Engineer: An exposed phenylalanine lies among the strands of our site on a dehydratase from Minwuia.

The target sequence is: MGEDGRRFWEEIEVGEVHRHGPHRVTEDAIVRFAEQFDPQYFHLSREGGERGPFGKLSASGWHSCSIAMRLMVDGMLTTMVSQGAPGVKSVRWLKPTFVDDELTLVTEIAGKFPSKSRADIGFCHAKHRLEDQDGAAKMVMENNFMIGRRPA

The starting minibinder, 91 residues long, is: SKWLEELMKKVDELNIKIDGEEVESDAEGVKMYLKDGFLFVEFDHPDFTGEFSYFLEDYGGNANEAMIKEILKDAVSDAMFAVATDDLLAQ

Predicted structure:
Amino acid sequence: MGEDGRRFWEEIEVGEVHRHGPHRVTEDAIVRFAEQFDPQYFHLSREGGERGPFGKLSASGWHSCSIAMRLMVDGMLTTMVSQGAPGVKSVRWLKPTFVDDELTLVTEIAGKFPSKSRADIGFCHAKHRLEDQDGAAKMVMENNFMIGRRPA
Amino acid sequence: SKWLEELMKKVDELNIKIDGEEVESDAEGVKMYLKDGFLFVEFDHPDFTGEFSYFLEDYGGNANEAMIKEILKDAVSDAMFAVATDDLLAQ
């Protein structure tokens, strides 16, 4: 463990479960995100959502990924010597996110492996579920992220 | 990794013995064991070293040879992804 209470890679155990939330999704946030990044009509207004594929105003799938990233930082990565991540194995959007949904991220550390290219880096293999207030998974993500190793 | 590719091709032909929490196989560089409802798969080979866990309930809940082979295929796939992830760092 580092002096600031952040864990090095060696201190992280396979099987850890991290849970952080809830984050309430507001209509204003849905519209603002969509205006910037995904201005499809069913994300831009209540009326558009009613005519859209889900019958209600829904958040962009990418908005749900941004919420998951924030919850991941606030609930887990801030306690580790985080070094970023070079990609995402998969994202699957299982159910639409609607106005006033309350989202919680559940992350399982499902594996770990050292980097062969960087002696100061270890990886964690993580499975993330973004769950609503009823426990239904809205989005699942799987990635490998980098944590600093203990100095020699 | 050629080792991981060859292992993937051979998983269905492996001899697997389950003795309590110990899971033995004839796969070089792979160690498996059961703990607290999970199968842990450890790789220890020059091409890749790492550890993964798999919740048995996700695979039907019974630790038998067929289920362990199914999990091992997922573990080899995850190891392949791990190698690919690390390769990005080298570039």

Analyst: All structures and binding outcomes here come from computation, and none from measurement. The binder's strand 5 pairs with a target strand through backbone hydrogen bonds, while its helix 2 lies across the neighbouring sheet, home to that phenylalanine, F113.

Engineer: What does swapping F to W at position 81 of the binder do?

Analyst: F81, on helix 2, rests against the target's K89 and N144. Predicted affinity holds about level, and the swap is not kept. Tryptophan retains both contacts and reaches target V88, so a larger ring seems to fit without adding much.

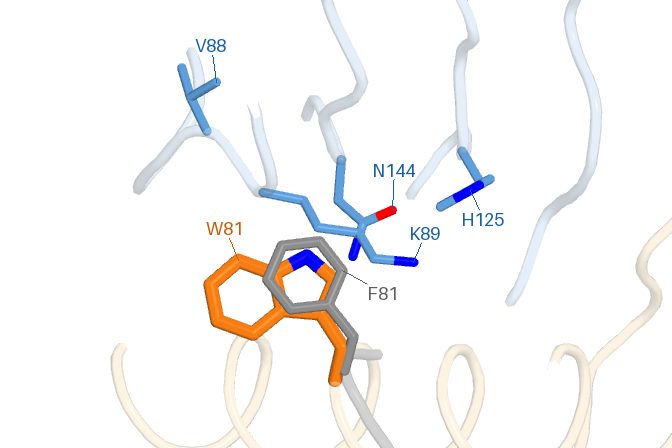
F to W at position 81, with the old side chain gray, the new one orange, and target V88, K89, H125 and N144 blue. Here and below, any dashes link polar atoms that lie close in one sampled model; the description keeps to bonds found in a majority of the models.

Engineer: How about E to K at position 51, S to P at 53 and A to D at 82?

Analyst: E51 and S53 pair with the backbone of target K112 and A110, E51 also touches target V14, and A82 on the helix meets F113. The predicted loss is large, with no reliable placement of the binder. Proline lacks the amide hydrogen used in strand pairing, and aspartate may bury a charge, but the swaps cannot be judged separately.

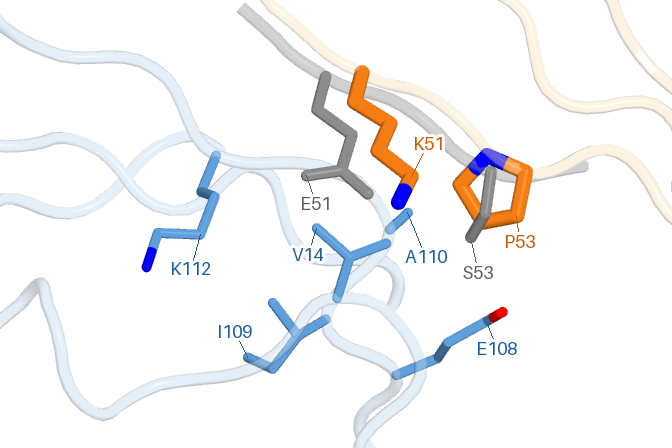
S to P at position 53 and E to K at 51, with target V14, A110 and K112.

Engineer: And A to I at position 82 alone?

Analyst: Alanine's methyl group sits against target F113. This design underperforms badly in silico. Isoleucine reaches target F113, F123 and N144, but binder T85 loses its hydrogen bond to N144, and F81 leaves target K89. The extra bulk probably displaces the helix.

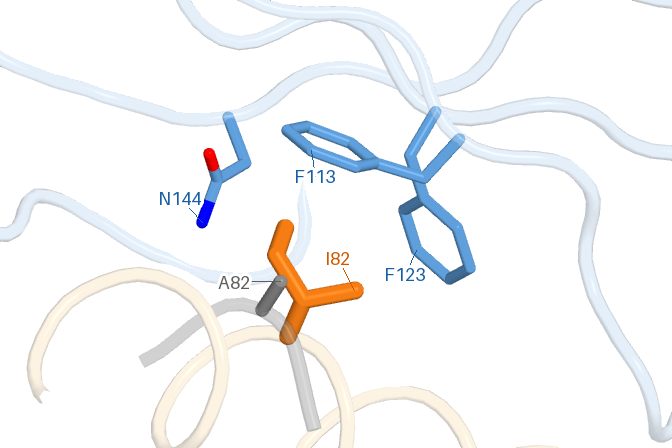
A to I at position 82, with target F113, F123 and N144.

Engineer: What about F to L at position 48, F to V at 81 and A to F at 82?

Analyst: F48, on strand 5, shares target F113 with A82, while F81 covers K89 and N144. Predicted affinity falls steeply, and the bound arrangement is uncertain. Crowding at 82 is plausible, though removing the original rings could also matter.

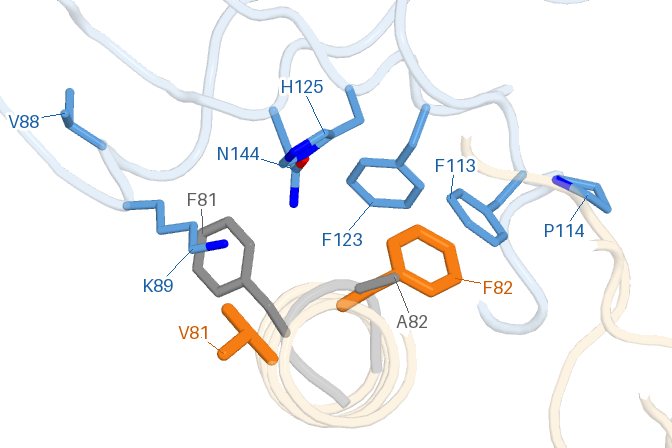
A to F at position 82 and F to V at 81, with target K89, F113, F123 and N144.

Engineer: What happens with T to N at position 85?

Analyst: T85, on helix 2, touches target P86, F123 and N144, hydrogen bonding to the last. The swap brings a predicted gain, making this the working design. Asparagine keeps P86 and the hydrogen bond, and binder D86 gains a bond to the backbone of target S117. Some packing disappears, including that of binder L88 and L89 on P86, so the contacts do not clearly explain the gain.

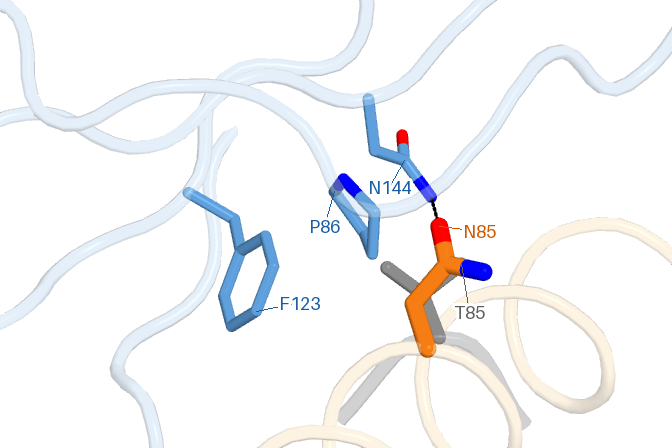
T to N at position 85, with target P86, F123 and N144.

Engineer: From there, F to M at position 81?

Analyst: The ring still lies on target K89 and N144. Predicted affinity falls. Methionine holds only K89, although binder N85 picks up target F123. Since tryptophan is tolerated, a broad aromatic face may suit this spot better than a flexible chain.

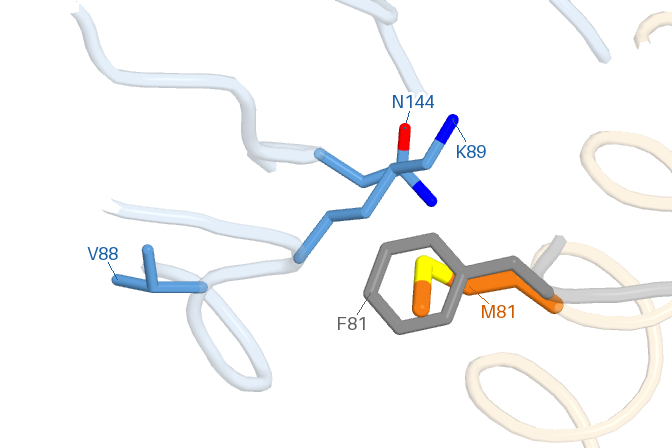
F to M at position 81, with target V88, K89 and N144.

Engineer: Suppose we take L to I at position 39, S to A at 53 and N to D at 85?

Analyst: L39, on strand 4, has no lasting target contact, S53 pairs with target A110, and N85 meets P86 and N144. The prediction is essentially unchanged, so the working design stays. The contacts persist, probably because alanine offers the same backbone and aspartate resembles asparagine in shape.

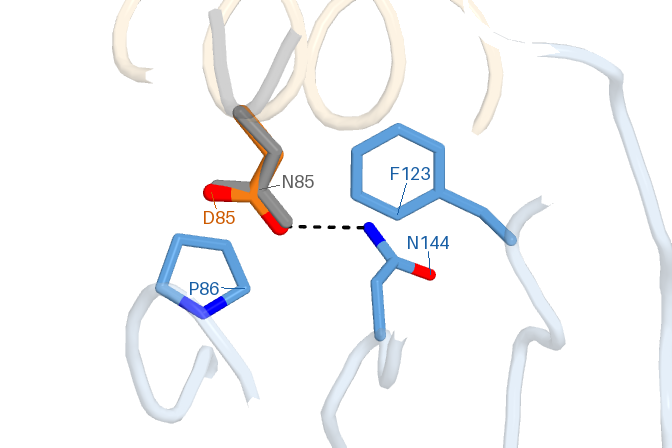
N to D at position 85, with target P86, F123 and N144.

Engineer: And F to M at position 43, E to I at 51 and A to E at 84?

Analyst: F43 on strand 4 and A84 on helix 2 do not engage the target, whereas E51 meets its V14 and K112. The design performs about equally in silico and is set aside. Isoleucine trades V14 for packing against K112 and keeps the backbone bond, which may be what counts here.

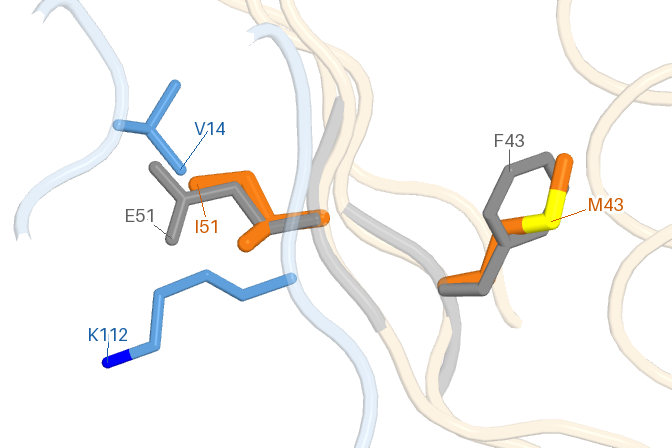
E to I at position 51 and F to M at 43, with target V14 and K112.

Engineer: What of A to N at position 82?

Analyst: That replaces the methyl against target F113. It is predicted to destabilize the complex severely, leaving no dependable structure. With isoleucine also costly, the likeliest reading is too little room, whatever the polarity.

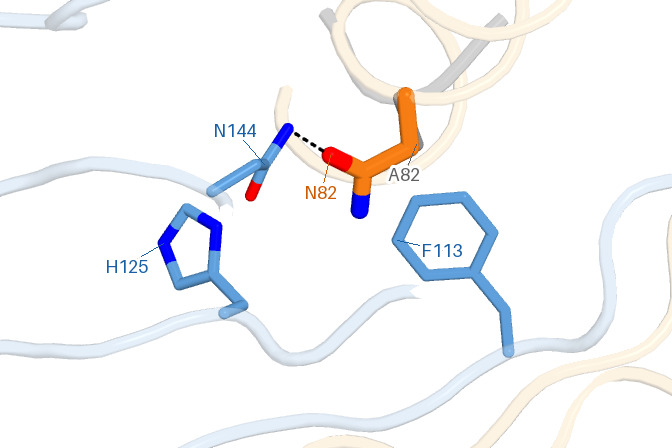
A to N at position 82, with target F113, H125 and N144.

Engineer: How do F to D at position 38, F to V at 48 and L to V at 88 fare?

Analyst: F48 leans on target F113, while F38 on strand 4 and L88 on helix 2 only graze target E108 and P86. A large predicted loss follows. None of the replacements holds a target contact. Uncovering F113 may contribute, as may placing an acid near E108.

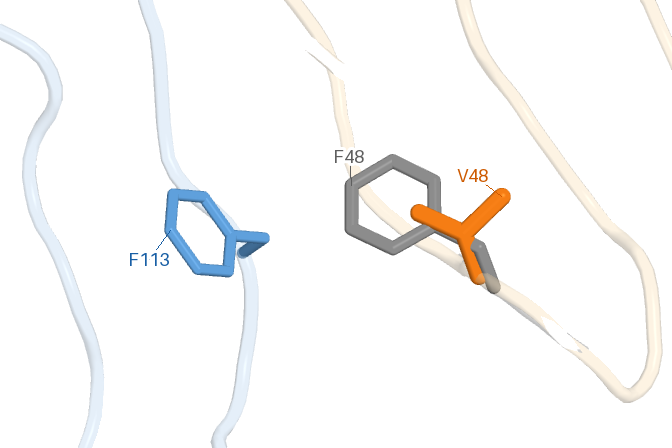
F to V at position 48, with target F113.

Engineer: Then F to Q at position 52, D to S at 78 and N to Q at 85?

Analyst: F52, on strand 5, covers target G111, F113 and H125. On the helix, D78 forms a salt bridge with target K89, and N85 meets P86 and N144. Predicted affinity falls sharply. Q52 retains only F113, S78 hydrogen bonds to K89, and Q85 keeps its partners. Lost aromatic packing and charge pairing are both plausible causes.

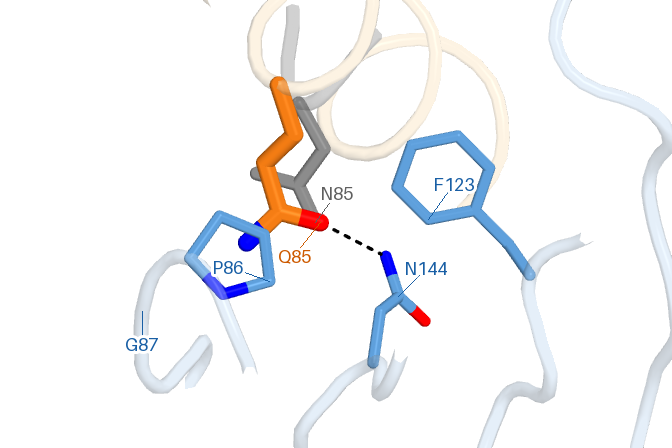
N to Q at position 85, with target P86, F123 and N144.

Engineer: What about E to K at position 42?

Analyst: E42, on strand 4, has no persistent target partner. Predicted affinity hardly moves, and the swap is dropped. Lysine finds no partner either, which may explain the indifference to charge.

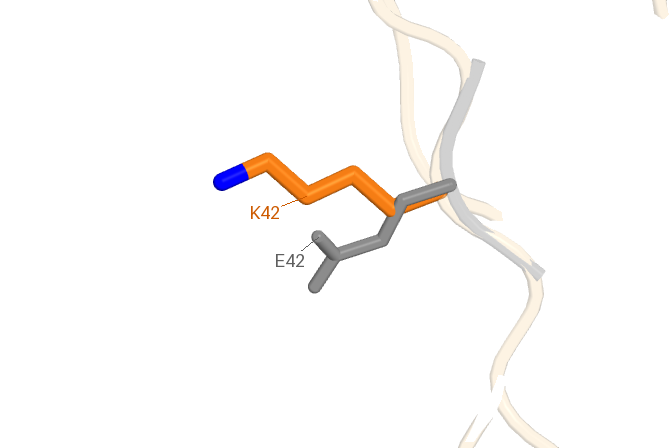
E to K at position 42, with no target residue near enough to draw.

Engineer: And F to E at position 81, N to F at 85 and A to S at 90?

Analyst: F81 contacts target K89 and N144, N85 meets P86 and N144, and loop residue A90 brushes target S117. The design underperforms by a wide margin in silico. E81 keeps only K89, F85 packs but cannot form the hydrogen bond, and S90 changes little. A poorer fit around N144 may be responsible.

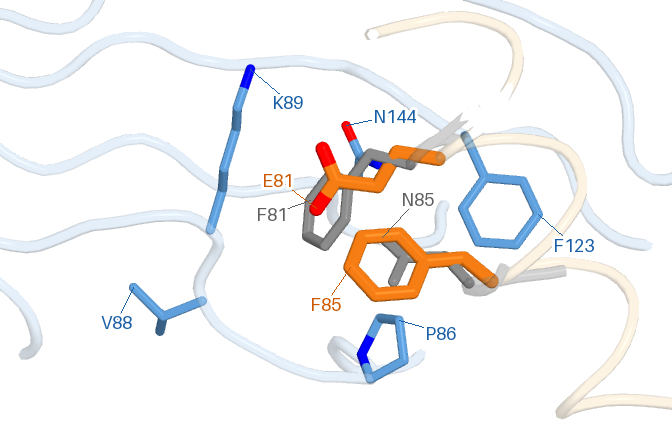
N to F at position 85 and F to E at 81, with target P86, K89 and N144.

Engineer: What follows from F to H at position 38, D to Y at 78 and L to F at 89?

Analyst: F38 skims target E108, D78 pairs with K89, and L89 on helix 2 nestles against target R118, F123 and M146. The predicted loss is large. H38 hydrogen bonds to E108, and Y78 to target H125 and N144, but the salt bridge goes, and F89 exchanges R118 and M146 for P86. The new bonds apparently cannot compensate.

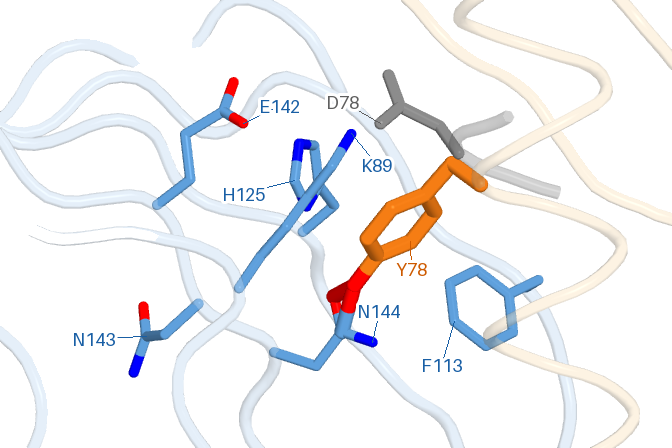
D to Y at position 78, with target K89, F113, H125 and N144.

Engineer: How about T to S at position 49, E to I at 51 and F to H at 55?

Analyst: All lie on strand 5. T49 lightly touches target F113 and P114, E51 meets V14 and K112, and F55 has no stable partner. Predicted affinity rises, and all three swaps enter the working design. H55 packs against target E108 and hydrogen bonds to it, I51 keeps the backbone pairing, S49 remains peripheral, and binder S53 adds a bond to the backbone of A110. Better strand anchoring is a reasonable inference, though no swap is isolated.

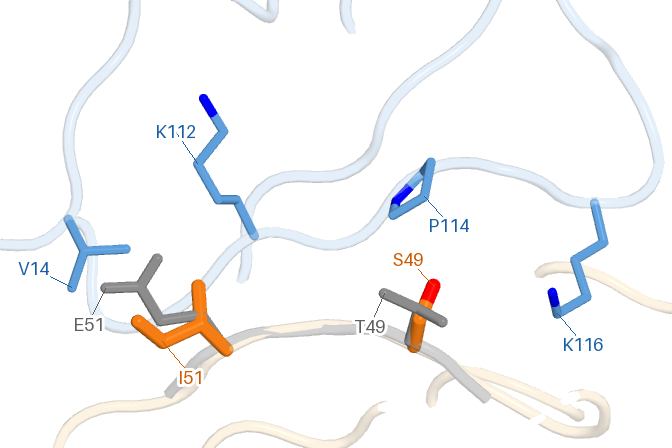
E to I at position 51 and T to S at 49, with target V14, K112, P114 and K116.

Engineer: Which design is best overall?

Analyst: That one, carrying S49, I51, H55 and N85. It outperforms the start in silico, with a confidently predicted interface.

Its sequence is: SKWLEELMKKVDELNIKIDGEEVESDAEGVKMYLKDGFLFVEFDHPDFSGIFSYHLEDYGGNANEAMIKEILKDAVSDAMFAVANDDLLAQ

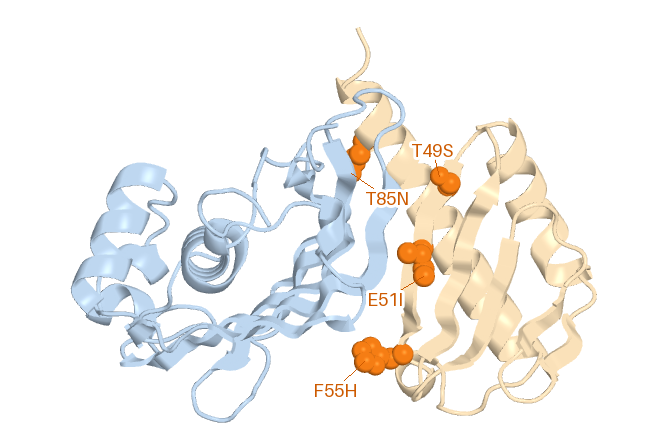
The whole final complex, with the target pale blue, the binder pale orange and the side chains that differ from the start as orange spheres.

Engineer: So what does this target want from a binder?

Analyst: The predictions favor a strand whose backbone at 51 and 53 pairs with target K112 and A110, aromatic rings at 48 and 52 around target F113, and possibly a hydrogen bond donor at 55 for E108. On the helix, they favor an aromatic at 81, tiny alanine at 82, and asparagine or perhaps aspartate at 85 facing target N144. The best design also retains D78 for target K89, D86 for the S115 to S117 loop, and L89 against F123 and M146, though none is varied alone.

Above all, the predictions argue against enlarging position 82. Methionine at 81 also costs predicted affinity, and the combined swaps caution against proline in the pairing strand, removing the rings around F113, or giving up the salt bridge.